# Designing a minibinder for a lipid A biosynthesis acyltransferase

The target was a lipid A biosynthesis acyltransferase from unclassified Candidatus Eisenbacteria.

Target sequence: MGGGAARIAGPALGAGGPGVRPDHAAQTLLVRALFAAVRSQPWPRSLAAGERLGDLVHRLGIRRRVAEANLALAFPEAAPQRRAAILARHYRELGRVAVEYARLPELARAAEGEVVTEVRGREHLLALRGRGVILLSGHYGNFELVGSHLARMNPVDFVVKPQSNRGVDALIGRLRAAAGVGSIPLGAGLRRAFEALRAGHWLAMVADQDARAAGVFVPFMGRPASTPTGPAELSLRSGAPIVMGFVTRLDDGRVRLDVDAPLVPAEARTPATVRELTARHTARLEASVRRCPEMWFWLHRRWKTSPPAGAERRT

Starting binder: YQFLMSLMAFLFFMLIFPIPIKAAIEVFRTMLQMYNDDDDDDDDDKLDEDEIKEIEKAFEKFLKKDNK

In silico complex, binder last:
């Protein structure tokens, strides 16, 4: 039998047994239709439509309780009105990101000043061209646009988690490839990730979602958060620095890219140095989230996993 | 992201093409169920029953408010 979800989620659609799920095929067609419509319109109109779609998702309350709880945890001193304003702007940004995927190749390759107004901290990456680098961000605006834009400076490979809807996964993968970046599947890819770093490629990753029992607990927004160790492990094992990059939405709909100074790994890879480097890159993400909170993906239960007893923050 | 992309694509289609309200509601319910049934997402991110009911009510209200 195919995946268990197919038998439960759509008995009429999955009754024929394993194979391509018809509901995934329908989703893929809808996404393709959205992308075709976006590509057929002037960009300002497409971006405005994205904003309206984001506002509608907000009105529907998609994951609103999760986002409100997260914002209350992260900004306990902010007025509820301020937290609500952040959330409204975040949903709108999600809509912008959705339509940007339709034109990812052309937006990523646009001349400086047309889509990306500037790259602050560009010098941190110029010194590292031809050397393995871990480009790390969060689910922070359109991080794929950021990584794809940087491909003009050096070969870039994205570390990607395969998705169950293979049609949408393939569609996004083709857009990534057309933007000039490679893809390394997360489950297949430790050796390939090291090979890319050794070849002097920049390896684009995110590591800001709950990592359950396998993660390490580091501070994030004043609370311990279970955090993936993949970027720190790769950095410590390869010697490649971690360079954080963050995209900020500007008032006119264009974006700015901020690139931080490199995080250089310790020489020895130990549980302590893995945790320390993870805490360092998470602190950089936190600074960016505090500066522009609407850019970060609040719809994920970031603090779901609690620290084990005796690992609580108070000590 | 995959669910939000699919949802936005559906909502975009709804805004462009007239669809009977009953059909639109049934497709929307199916999309929410599909999201919860996919194996590739963290179980912590699934929608619970109360969330689904609230979202469905909001969608019905939206359709009736915009249907003239």
């Amino acid at each position: 039998m195919g995946g268990g979800a197919a038998r439960i989620a759509g008995p009429a659609l999955g009754a024929g047994g394993p194979g391509v799920r018809p509901d995934h095929a329908a989703q893929t067609l809808l996404v393709r239709a959205l992308f075709a419509a976006v590509r057929s319109q002037p960009w300002p109109r497409s971006l405005a439509a994205g904003e309206r779609l984001g506002d509608l998702v907000h009105r529907l309350g998609i994951r609103r309780r999760v986002a409100e709880a997260n914002l209350a945890l992260a900004f306990p001193e902010a007025a509820p009105q301020r937290r609500a304003a952040i959330l409204a702007r975040h949903y709108r940004e999600l809509g912008r990101v959705a339509v940007e995927y339709a034109r990812l190749p052309e937006l990523a390759r646009a001349a400086e000043g047309e889509v990306v107004t500037e790259v602050r901290g560009r010098e941190h990456l110029l010194a590292l061209r031809g050397r393995g680098v871990i480009l790390l961000s969060g689910h922070y605006g359109n991080f794929e646009l950021v990584g794809s834009h940087l491909a003009r400076m050096n070969p870039v490979d994205f570390v990607v988690k395969p998705q169950s809807n293979r049609g949408v996964d393939a569609l996004i993968g083709r857009l990534r490839a057309a933007a000039g970046v490679g893809s390394i599947p997360l489950g297949a890819g430790l050796r390939r990730a090291f090979e890319a770093l050794r070849a002097g490629h920049w390896l684009a990753m995110v590591a800001d979602q709950d990592a359950r029992a396998a993660g390490v607990f580091v501070p994030f927004m004043g609370r311990p958060a279970s955090t993936p160790t993949g970027p720190a492990e790769l950095s410590l094992r390869s010697g490649a620095p971690i360079v954080m990059g963050f995209v900020t939405r500007l008032d006119d709909g264009r974006v700015r890219l901020d690139v931080d100074a490199p995080l250089v790994p310790a020489e020895a890879r130990t549980p302590a140095t893995v945790r320390e480097l993870t805490a360092r890159h998470t602190a950089r993400l936190e600074a960016s989230v505090r500066r522009c909170p609407e850019m970060w993906f609040w719809l994920h239960r970031r603090w779901k996993t609690s620290p084990p007893a005796g690992a609580e923050r108070r000590t | 992201y995959q669910f939000l992309m699919s949802l936005m694509a559906f909502l975009f289609f709804m805004l462009i093409f007239p669809i009977p309200i009953k059909a639109a509601i049934e497709v929307f319910r199916t999309m929410l169920q599909m999201y919860n049934d996919d194996d590739d997402d963290d179980d912590d991110d699934k929608l619970d029953e109360d969330e689904i009911k609230e979202i469905e009510k909001a969608f019905e209200k939206f359709l009736k408010k915009d249907n003239k």

All structures and binding outcomes here are model predictions, and experiments might show something different.

## The first helix and its neighbours

Round 1 gave the binder asparagine in place of Gln2, tryptophan in place of Asp44 and serine in place of Ile55. Following these substitutions, the complex showed impaired predicted binding. Gln2 had hydrogen-bonded to the backbone of target Asn165, Asp44 had paired with target Lys304, and Ile55 had rested on target Ile62. Lost reach, charge or hydrophobic surface could each have mattered, but the variant could not be reliably placed. The starting design remained the incumbent.

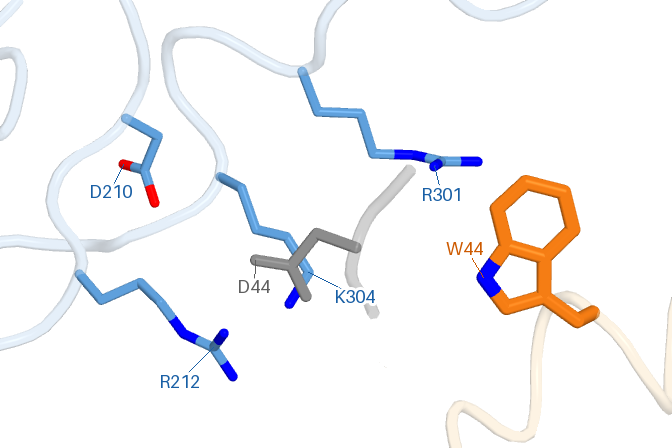
Tryptophan in place of binder Asp44, overlaid on the earlier pose near target Arg301 and Lys304, with the old side chain gray, the new one orange and target residues blue. These views use one predicted model apiece and draw its polar contacts as dashes; a bond that most other predictions lack is treated as absent in the text.

Round 2 put tyrosine in place of Leu7 and leucine in place of Phe10, which made the binder no different in predicted binding. Tyr7 kept leucine's contact with target Ile62, and Leu10 settled against target Leu30, which phenylalanine had only grazed. Elsewhere, new hydrophobic contacts may have offset losses such as the salt bridge from binder Asp44 to target Lys304. The incumbent stayed.

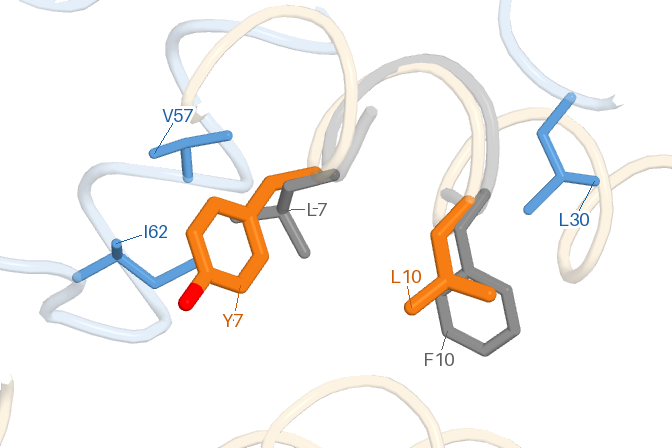
Tyrosine in place of binder Leu7 and leucine in place of Phe10, beside target Leu30, Val57 and Ile62.

In round 3, the mutant with lysine in place of Met5 and proline in place of Ala9 looked like a large step backward in the predictions. Met5 had nestled among target Val31, Phe35, Ala98 and Tyr101, and Ala9 against target Leu30, Val31 and Leu34. No dependable pose emerged, but burying a charge and interrupting the helix's backbone hydrogen bonds were both plausible costs. The pair was discarded.

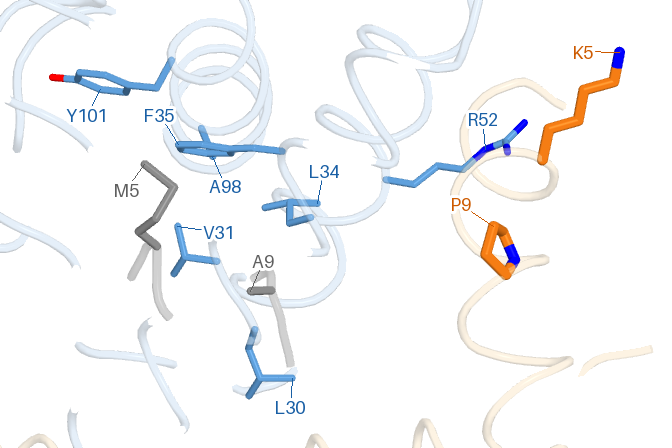
Lysine in place of binder Met5 and proline in place of Ala9, overlaid on the earlier pose near target Val31, Leu34, Phe35 and Tyr101.

Round 4 introduced asparagine in place of Phe10 and tryptophan in place of Glu51. The modelled complex showed impaired binding, and the incumbent held. Asparagine brought a small polar group near hydrophobic target Leu30, while tryptophan could not reproduce the third helix's salt bridge to target Arg63. With the pose uncertain, neither could be singled out.

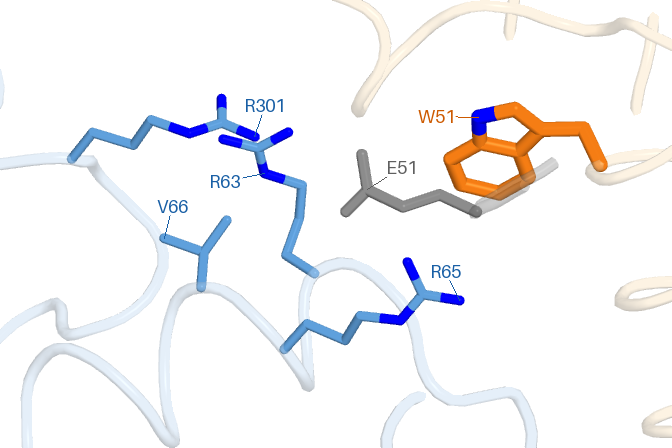
Tryptophan in place of binder Glu51, overlaid on the earlier pose near target Arg63 and Arg65.

## The acidic loop and flanking helices

Round 5 combined asparagine in place of Gln2, leucine in place of Met34 and phenylalanine in place of Asp41. These made the binder far worse in predicted binding and were dropped. Met34, in the second helix, had touched the polar target residues Asp23 and Gln27, whereas Asp41 had no stable partner. Shortening Gln2 again accompanied a loss, but no trustworthy pose was available to explain it.

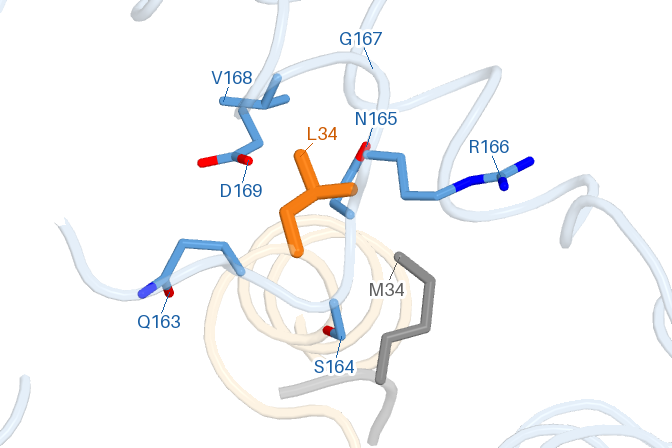
Leucine in place of binder Met34, overlaid on the earlier pose with target Gln163, Ser164, Asn165 and Val168.

Round 6 tried isoleucine in place of Leu11, methionine in place of Asp42 and asparagine in place of Asp44. This mutant looked like a major predicted setback and was not kept. The aspartates had formed salt bridges with target Arg212 and Lys304, which neutral side chains cannot do. Isoleucine, branching close to the backbone, may also have fitted target Leu56 and Leu60 less well than leucine. The variant's position was unresolved.

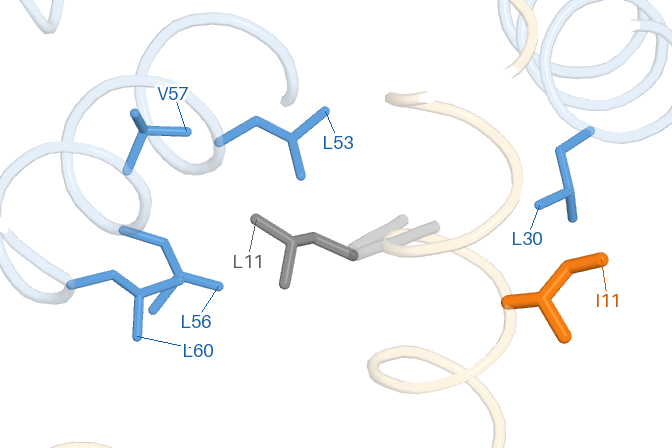
Isoleucine in place of binder Leu11, overlaid on the earlier pose near target Leu53, Leu56 and Leu60.

## Hydrophobic contacts around the target's Leu60

Round 7 placed tyrosine in place of Phe3 and methionine in place of Phe62. Afterwards the complex showed weaker computed binding, leaving the incumbent unchanged. Binder Phe3 had only brushed target Ile62, but binder Phe62 had lain against target Leu56 and Arg59. Flexible methionine may have covered that surface less well than a flat ring, although the pose was too uncertain to tell.

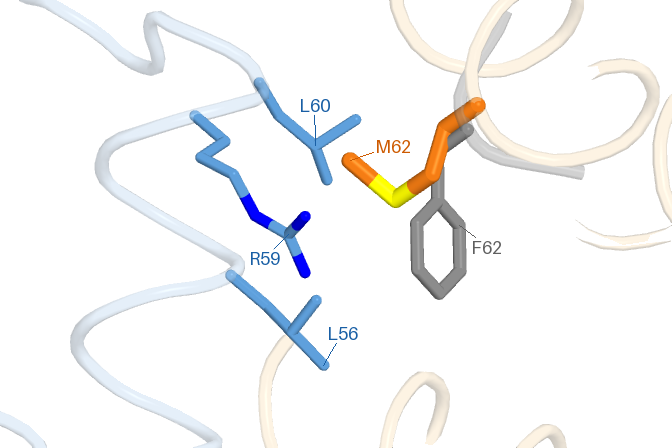
Methionine in place of binder Phe62, beside target Leu56, Arg59 and Leu60.

Round 8 used alanine in place of both Phe3 and Leu11, which made the binder much worse in predicted binding. No convincing pose was found. A methyl group probably could not span leucine's reach to target Leu56 and Leu60, though the missing ring at position 3 might also have contributed. Both were set aside.

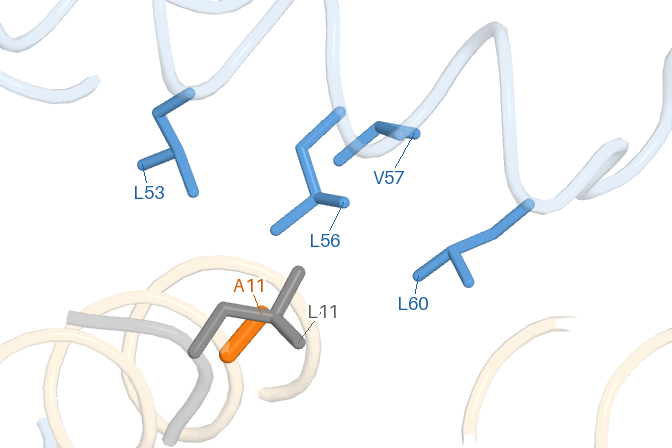
Alanine in place of binder Leu11, beside target Leu53, Leu56, Val57 and Leu60.

In round 9, the mutant carried isoleucine in place of Met8, leucine in place of Asp40 and proline in place of Glu54. It looked like a large predicted step backward and was rejected. Met8 had reached target Leu53, Val57, Leu94 and Gly95, Asp40 had hydrogen-bonded to target Ser164, and Glu54 had paired with target Arg65. The replacements offered neither polar interaction, and proline risked bending the third helix. The model could not settle on a placement.

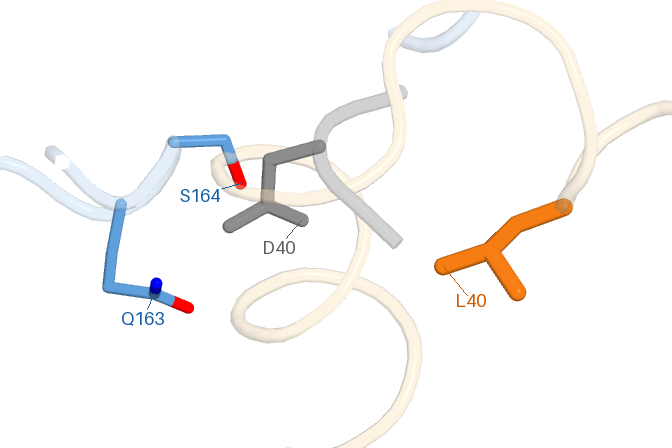
Leucine in place of binder Asp40, overlaid on the earlier pose near target Gln163 and Ser164.

## The N-terminus and the polar rim

Round 10 brought methionine in place of Tyr1 and leucine in place of Phe28. Following these substitutions, the complex showed greatly improved predicted binding, and the variant became the incumbent. Tyr1 had leaned on target Phe297, whereas Met1 lay against target Leu94, Val97 and Ala98, a hydrophobic patch suited to a flexible, nonpolar chain. Leu28 gave up phenylalanine's contact with target Leu60. Binder Gln2 gained a hydrogen bond to target Asp169, and binder Met5 reached target Ile172. The contacts pointed to the N-terminus, but neither substitution was tested alone.

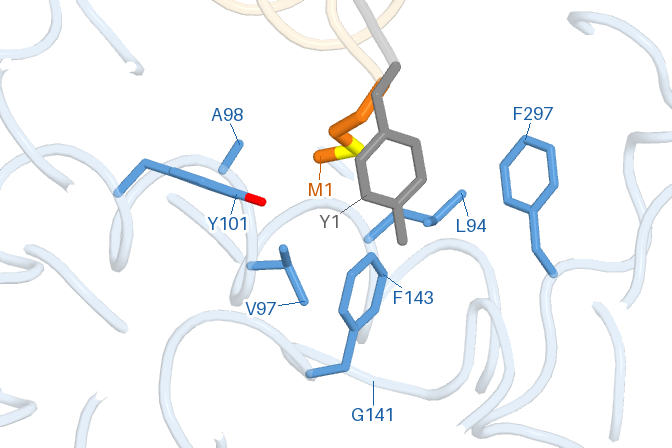
Methionine in place of binder Tyr1, with target Leu94, Val97, Ala98 and Phe297.

Round 11 added asparagine in place of Met34, glutamate in place of Asp45 and tyrosine in place of Leu47. Together they made the binder better in predicted binding, and all were carried forward. Asn34 hydrogen-bonded to target Asp23 and, through its backbone, to target Arg21, apparently suiting this polar edge. The longer Glu45 lost a hydrogen bond to target His300 but kept the salt bridge to Arg63 and added one to Arg301. Tyr47 covered target Ile62 and Arg63, where leucine had made little contact.

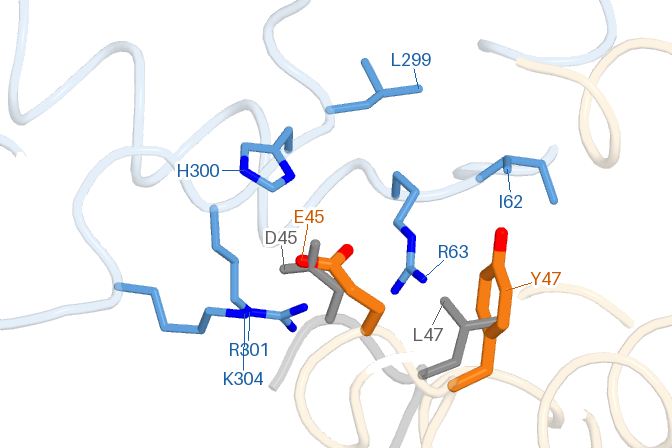
Glutamate in place of binder Asp45 and tyrosine in place of Leu47, near target Ile62, Arg63 and Arg301.

In round 12, the mutant with phenylalanine in place of Gln2 and methionine in place of Ile55 looked much worse in the predictions, so the incumbent stood. Phe2 still touched target Gln163 and Val168 and added Asn165, while Met55 kept contact with target Ile62. Binder Asp48 lost a salt bridge to target Arg65. A nonpolar ring may have suited its largely polar neighbours poorly, but the contacts did not explain so large a drop.

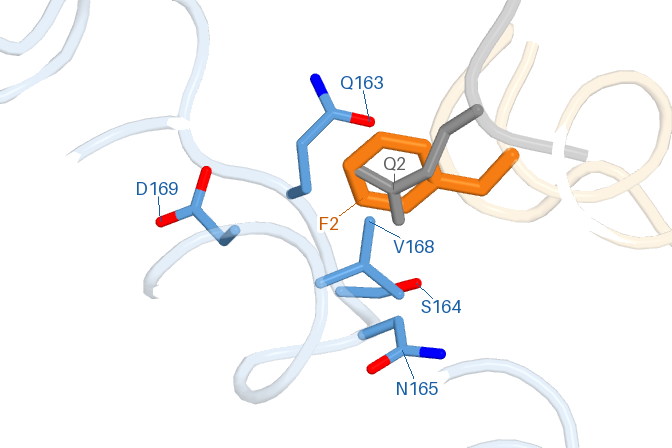
Phenylalanine in place of binder Gln2, near target Gln163, Asn165, Val168 and Asp169.

## The target's arginine-rich edge

Round 13 put glutamine in place of Glu45 and serine in place of Glu51. The resulting complex showed impaired predicted binding and was not retained. Gln45 still hydrogen-bonded to target Arg63 but lost the salt bridges to Arg63 and Arg301. Position 51 made only marginal contact before and after. Removing negative charge beside this basic surface was the likely cost.

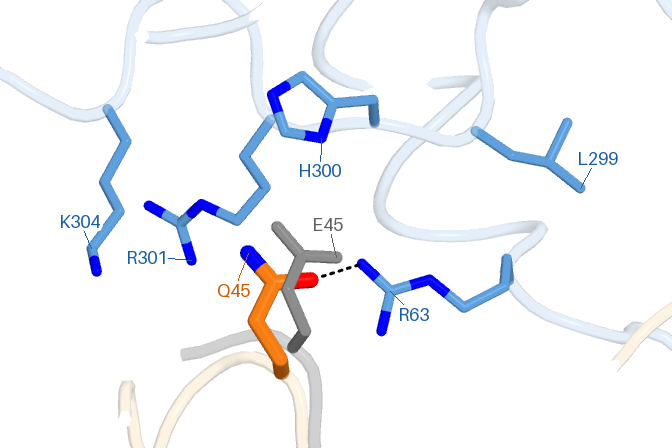
Glutamine in place of binder Glu45, near target Arg63, Arg301 and Lys304.

Round 14 introduced tyrosine in place of Phe10 and asparagine in place of Ala58. These made the binder better in predicted binding, giving a new incumbent. Tyr10 made fuller contact with target Leu30. Asn58 preserved alanine's contact with target Leu60 and added a hydrogen bond to its backbone, while binder Glu54 gained a salt bridge to target Arg64. Leucine at position 10 had also reached Leu30 without a net gain, which hinted at a role for Asn58 without isolating it.

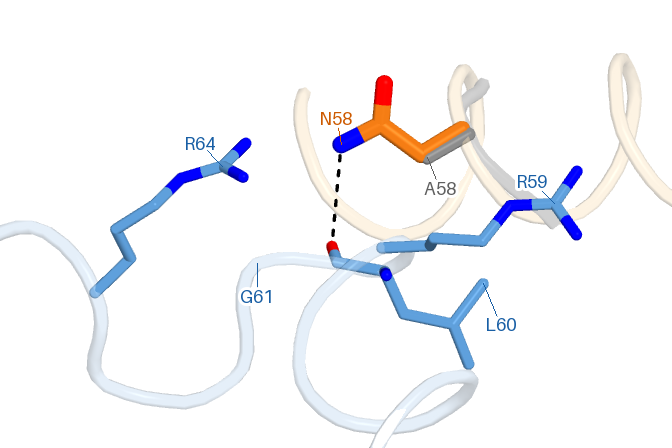
Asparagine in place of binder Ala58, beside target Arg59, Leu60, Gly61 and Arg64.

## What the target wants from a binder

The best design combined the substitutions of rounds 10, 11 and 14. It was predicted to bind far better than the start, with a confidently modelled interface.

Final binder: MQFLMSLMAYLFFMLIFPIPIKAAIEVLRTMLQNYNDDDDDDDDEKYDEDEIKEIEKNFEKFLKKDNK

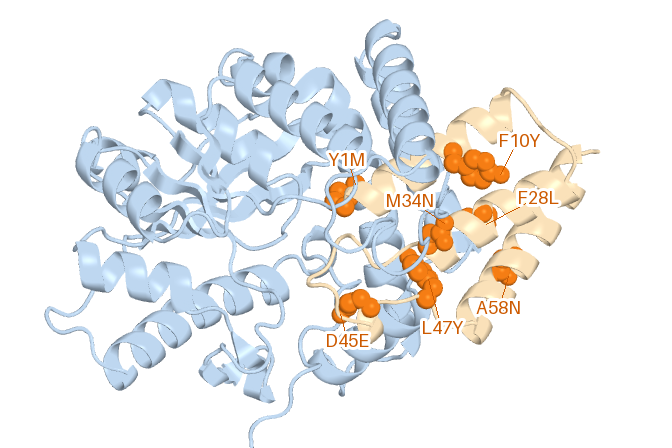
The final complex, with the target pale blue, the binder pale orange and side chains that differ from the start as orange spheres.

The predictions favored a hydrophobic first helix in the binder. Met1, Met5 and Met8 supplied flexible nonpolar chains, supported by small Ala9 and bulkier Leu11 and Phe12, against a target surface including Val31, Leu34, Leu53, Leu56 and Leu94. Binder Tyr47, Ile55, Phe59 and Phe62 extended that cover across target Leu56, Leu60 and Ile62.

Around this core, they favored amides at binder positions 2, 34 and 58, hydrogen-bonding to target Asp169, Asp23 and the Leu60 backbone. They also favored acidic side chains at binder positions 42, 45, 51 and 54, facing target Arg63, Arg64, Arg65, Arg212, Arg301 and Lys304.

The predictions disfavored variants that put charge in the hydrophobic face, placed proline in a helix, replaced Gln2 or Leu11, or neutralized acids facing the basic rim. Because substitutions always came in groups, each single-position preference remained an inference.